Interviewer: The target is a helix-turn-helix transcriptional regulator from Rhizobiaceae.

Target sequence: MVAATLSADNDNLPDRLLKLRDVRCMTSLGTSTIYRKMKDGSFPRPRQLSEACVRWRESEIMDWIRALPAAA

Starting minibinder: SVKETIEILKEVAEEAAKQNGIELFPDSAEVYINYDDDDDETIYVYIIKGSGATIFVFYNEKTDNLSFEVDVDPQ

A model of the two together, with the target as the first chain:
């Protein structure tokens, strides 16, 4: 059922999965800052791709970027 | 191994806590493993809360760089 599962279960897949490097590039944040903000609840948490691999959903990173307040 | 690496990061956090007078809350520990298949680079992040601070341990397996940071809670 691998083929049927792949074709039938696509409705809730993440739009695009990002690596830490992609997130750093898109946000201009360093690794330490990303993880500090995650712990404070002010940055999206990653999704578990496997036991040894996390990724971020691009839509969640873009939402975070769009929600940033403008500097006064 | 992954388990052995995580145990090392835990020990680093414990030593950092001891040096800074921080009592750790073991149930708060989180581990994030950032594998980049393009570069075959793995970055481990170990996060644990303690009394008045949170400790972050970062390990880049490709470069063998290990560091920690103590993030003092806002007052």
């Amino acid at each position: 059922m691998v083929a049927a599962t792949l074709s039938a279960d696509n409705d809730n897949l993440p739009d695009r999965l990002l690596k830490l490097r992609d997130v750093r590039c898109m946000t201009s944040l360093g690794t330490s800052t990303i993880y500090r903000k995650m712990k404070d609840g002010s940055f999206p948490r990653p999704r578990q791709l496997s036991e040894a691999c996390v990724r971020w959903r691009e839509s969640e990173i873009m939402d975070w970027i769009r929600a940033l307040p403008a500097a006064a | 191994s992954v388990k052995e690496t995580i145990e090392i990061l835990k020990e680093v956090a414990e030593e950092a806590a001891k040096q800074n007078g921080i009592e750790l809350f073991p149930d708060s520990a989180e581990v994030y493993i950032n594998y980049d298949d393009d570069d075959d680079e793995t970055i481990y992040v170990y996060i644990i809360k303690g009394s008045g601070a949170t400790i972050f341990v970062f390990y880049n397996e490709k470069t063998d760089n290990l560091s920690f940071e103590v993030d003092v809670d806002p007052q």

Designer: Every structure and every effect on binding here is a computational prediction, not a measurement.

Interviewer: In the first trial, how's binding affected by the binder mutations I33F+E69K?

Designer: Very negatively, the prediction says. Binder I33, on strand 1, rests against target A52 and pairs backbones with target V54. Binder E69, on strand 4, hydrogen-bonds to target S32 and forms a salt bridge with target R36. The variant has no reliable bound position. Lysine may repel R36, but either mutation could be responsible.

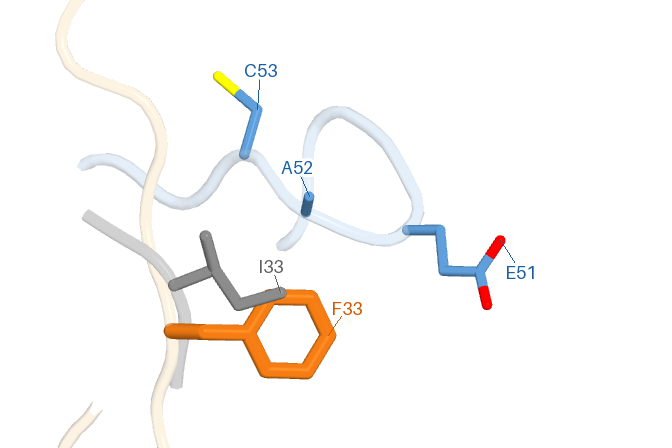
Binder I33F beside target E51, A52 and C53, with the old side chain gray, the new one orange and target residues blue. The close-ups each come from a single predicted structure, whose polar contacts are dashed; the text follows the consensus of the predictions, so the two can differ.

Interviewer: What would you expect from E69F?

Designer: Expect much weaker binding. Phenylalanine lies against target S32 and R36 but loses the hydrogen bond and salt bridge. Ring packing apparently cannot replace those polar bonds in this design.

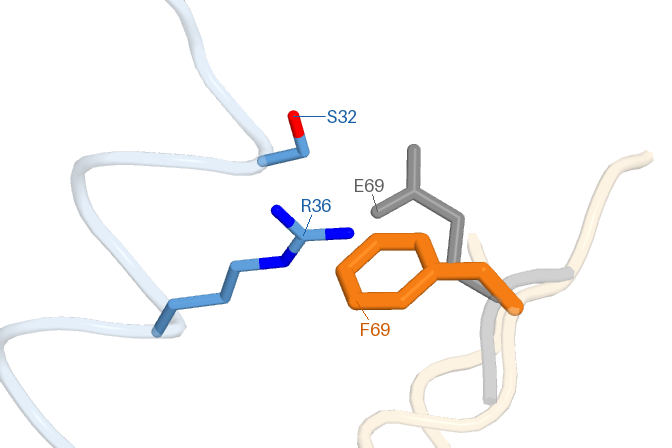
Binder E69F with target S32 and R36.

Interviewer: What is the net effect of E69L?

Designer: A net loss in predicted binding. Leucine keeps only the packing against target R36. Binder D71 and D73 gain salt bridges to target K39, which may cushion the loss of the glutamate.

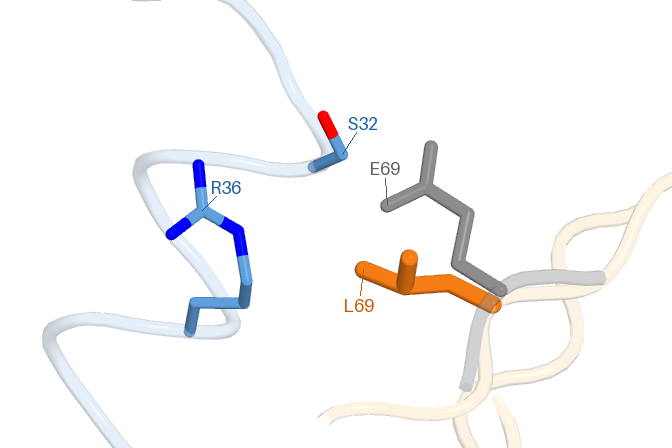
Binder E69L with target S32 and R36.

Interviewer: What's the verdict on D38E?

Designer: Indifferent: no real change in modelled binding. The longer acid in this binder loop keeps the salt bridge to target K19 and adds one to target R21. The extra pairing brings no evident benefit, so D38 stays.

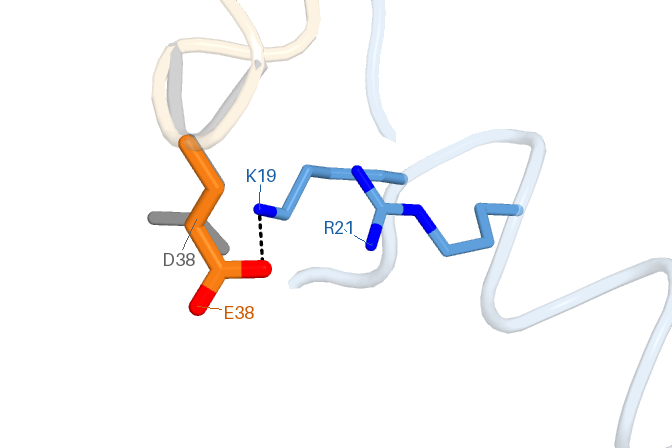
Binder D38E with target K19 and R21.

Interviewer: If the binder carried E69N, would binding get stronger?

Designer: No, it is predicted to weaken sharply. Asparagine is shorter and uncharged, loses the bond to target S32 and only grazes target R36. Polarity alone seems insufficient here.

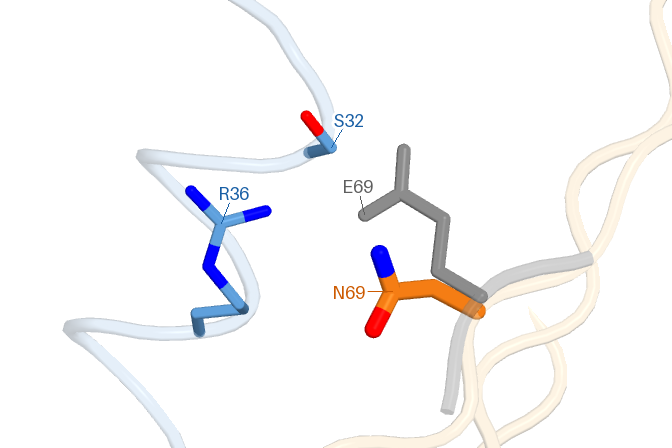
Binder E69N with target S32 and R36.

Interviewer: How's binding affected by N34V+D36W?

Designer: Very negatively, as computed. On strand 1, binder N34 touches target L20 and hydrogen-bonds to target Y35, while binder D36 forms salt bridges with target K19 and R21. Valine has no polar side chain and tryptophan has no charge, and the variant cannot be placed with confidence. The two effects can't be separated.

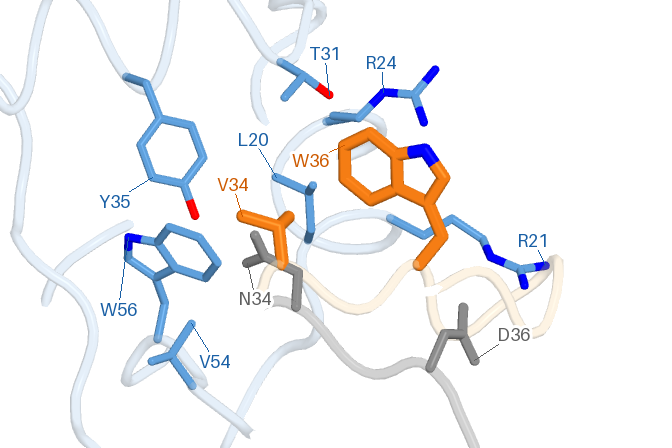
Binder N34V+D36W laid onto the earlier design's pose, near target L20, R21, R24 and Y35.

Interviewer: What would you expect from V2I+Y35P in the binder?

Designer: Expect stronger binding, probably, and this replaces the starting design as the running best. In helix 1, binder V2 has no consistent contact, while I2 just brushes target A52. On strand 1, binder P35 keeps the tyrosine's packing against target C53 and its backbone hydrogen bond to target R55. Binder Y32 gains contact with target V54, while binder I47 and K49 lose theirs with target Y35 and K39, respectively. Proline might stiffen the strand usefully, but neither mutation can take the credit alone.

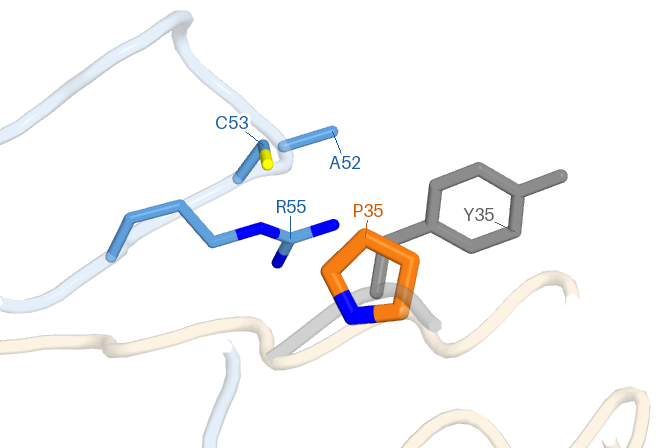
Binder Y35P with target A52, C53 and R55.

Interviewer: What is the net effect of adding K49E to the running best?

Designer: A net gain in predicted binding, and it is carried forward. Binder K49, on strand 2, has no stable partner at this point. Glutamate lies against target K39 and forms a salt bridge, so the gain likely comes from turning a like charge into an opposite one.

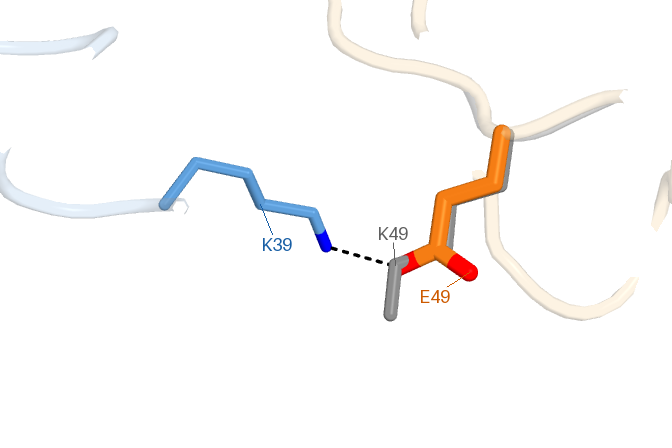
Binder K49E with target K39.

Interviewer: What's the verdict on E69L in this running best?

Designer: Indifferent: no real change is predicted, so E69 stays. Leucine again touches target R36 while giving up the salt bridge and the hydrogen bond to target S32. That same mutation hurts the starting design. Perhaps the intervening mutations make the interface less dependent on this position, though the local contacts don't explain the difference.

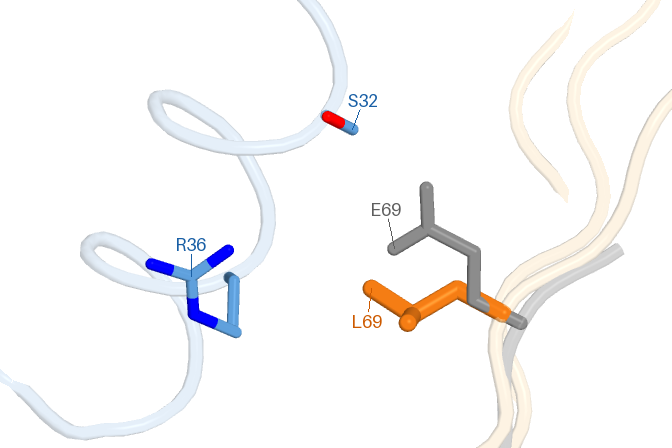
Binder E69L beside target S32 and R36.

Interviewer: If the binder carried F56Y, would binding get stronger?

Designer: No, modelled binding stays about the same. Binder F56, on strand 3, covers Y35, R36 and K39 of a target helix. Tyrosine keeps the last two, while binder I47 picks up target Y35. Either ring seems to serve, and F56 is retained.

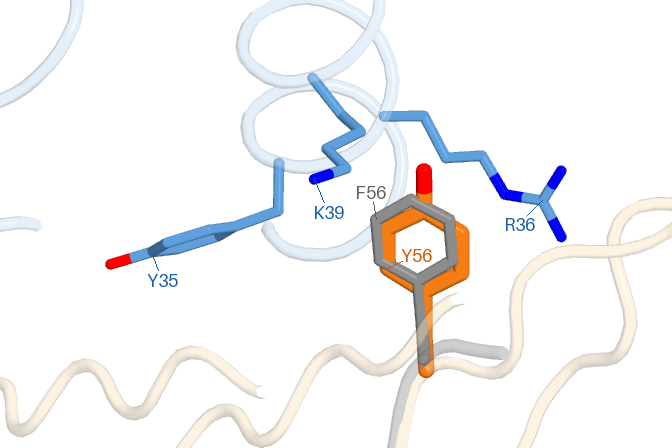
Binder F56Y with target Y35, R36 and K39.

Interviewer: How's binding affected by I47Q?

Designer: Very negatively, by prediction. Binder I47, on strand 2, presses against target K39, whereas glutamine only skims that lysine and target Y35. Binder E30 and E49 both lose their salt bridges to K39, though binder T54 gains a hydrogen bond to it. The isoleucine may hold the lysine's hydrocarbon stem so that its charged tip meets the acids.

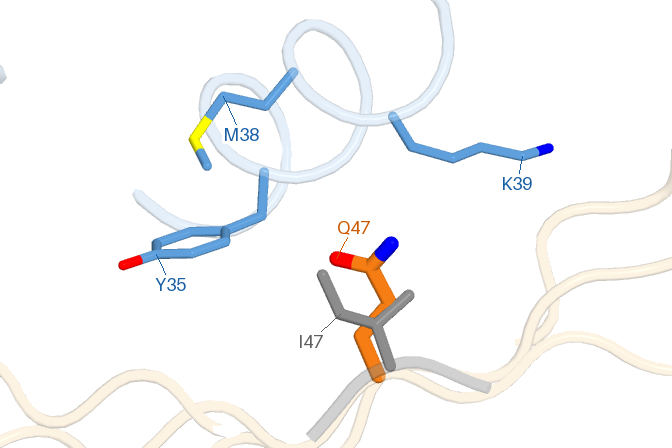
Binder I47Q with target Y35, M38 and K39.

Interviewer: What would you expect from F56D?

Designer: Expect far weaker binding. The ring spanning target Y35, R36 and K39 is gone, and no dependable complex emerges. An acid might look attractive beside two basic residues, but since tyrosine is tolerated, this spot probably needs a broad packing surface.

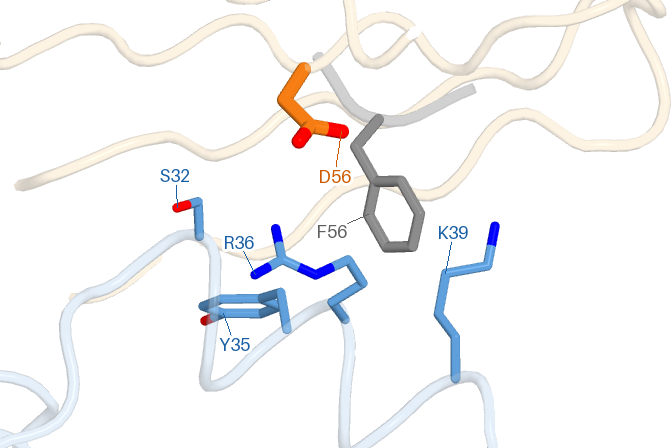
Binder F56D with target S32, Y35, R36 and K39.

Interviewer: What is the net effect of Y32Q?

Designer: A large net loss in computed binding. Binder Y32, on strand 1, nestles among target Y35, M38, P46 and V54 and hydrogen-bonds to target R45. Glutamine still touches target Y35 and V54, hydrogen-bonding to the former, but loses the other partners. The salt bridge from binder E30 to target K39 also goes. The slimmer side chain apparently cannot fill this largely hydrophobic patch.

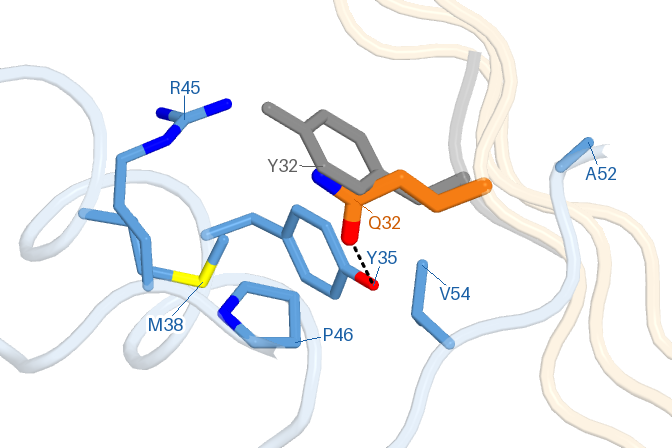
Binder Y32Q with target Y35, M38, R45, P46 and V54.

Interviewer: What's the verdict on E41R+F58H?

Designer: Unfavorable: much weaker predicted binding. Binder E41, on strand 2, hardly reaches target R24, while binder F58, on strand 3, sits against target T31 and S32. The variant's placement is too uncertain to read contacts from. Arginine could repel R24, or the smaller, more polar histidine could pack poorly; this trial cannot distinguish them.

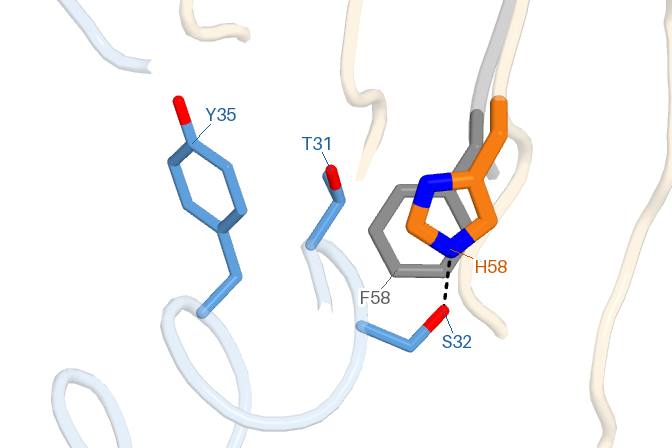
Binder F58H with target T31, S32 and Y35.

Interviewer: If the binder carried D39I, would binding get stronger?

Designer: Yes, it is predicted to strengthen, and this becomes the running best. Binder loop residue D39 forms a salt bridge with target R21 in the starting design, but by now makes only glancing contact. Isoleucine settles against that arginine, plausibly using its hydrocarbon portion as a packing surface.

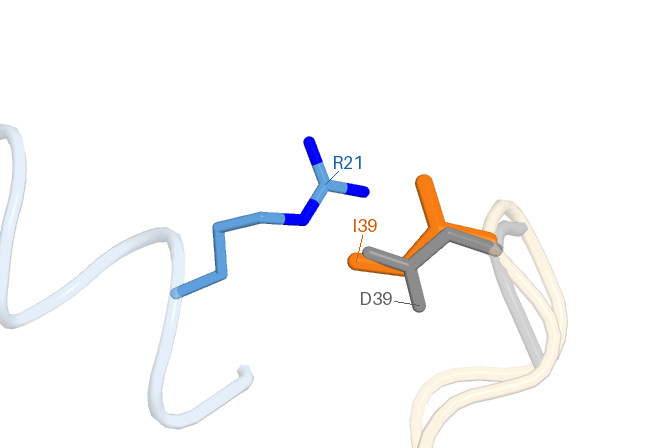
Binder D39I with target R21.

Interviewer: How's binding affected by N34F+D36E?

Designer: Very negatively, as modelled. No convincing bound arrangement appears. Phenylalanine cannot supply binder N34's hydrogen bond to target Y35 and may crowd target L20. Glutamate keeps the charge facing target K19 and R21 but changes its reach. Both trials at this pair remove N34, which hints that it matters without isolating it.

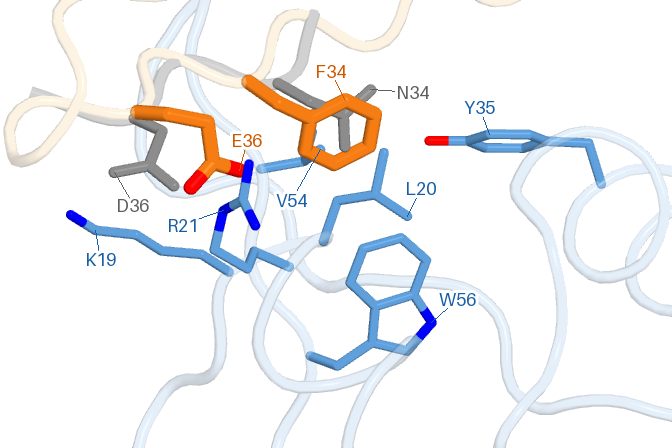
Binder N34F+D36E with target K19, L20, R21 and Y35.

Interviewer: Which design is best overall?

Designer: The one carrying V2I+Y35P+D39I+K49E, with a confidently modelled interface and far better predicted binding than the start.

Final sequence: SIKETIEILKEVAEEAAKQNGIELFPDSAEVYINPDDDIDETIYVYIIEGSGATIFVFYNEKTDNLSFEVDVDPQ

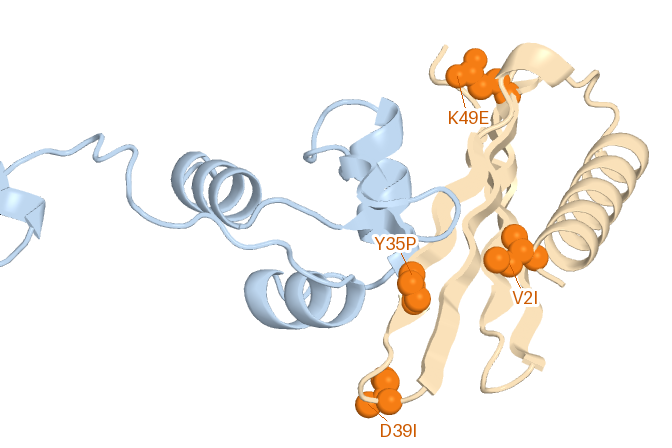
The whole final complex, with the target pale blue, the binder pale orange and side chains that differ from the start as orange spheres.

Interviewer: What does this target want from a binder?

Designer: The predictions favor aromatic and hydrophobic packing bordered by acids. The clearest needs are tyrosine at binder 32 for the patch around target M38 and P46, an aromatic ring at binder 56 over target R36 and K39, and a hydrophobic side chain at binder 47 against K39. Avoid swapping these for small or flexible polar residues.

They also favor glutamate at binder 49 for target K39. Glutamate is the safest choice at binder 69, facing target S32 and R36, although leucine is tolerated in an improved background. A basic target residue doesn't always call for an acid, since isoleucine at binder 39 fares better against target R21.

On evidence from paired mutations only, they favor keeping binder I2 with P35, along with I33, N34, D36 and F58. Be wary of added bulk at binder 33, 34 and 36, and of positive charges facing this target's lysines and arginines.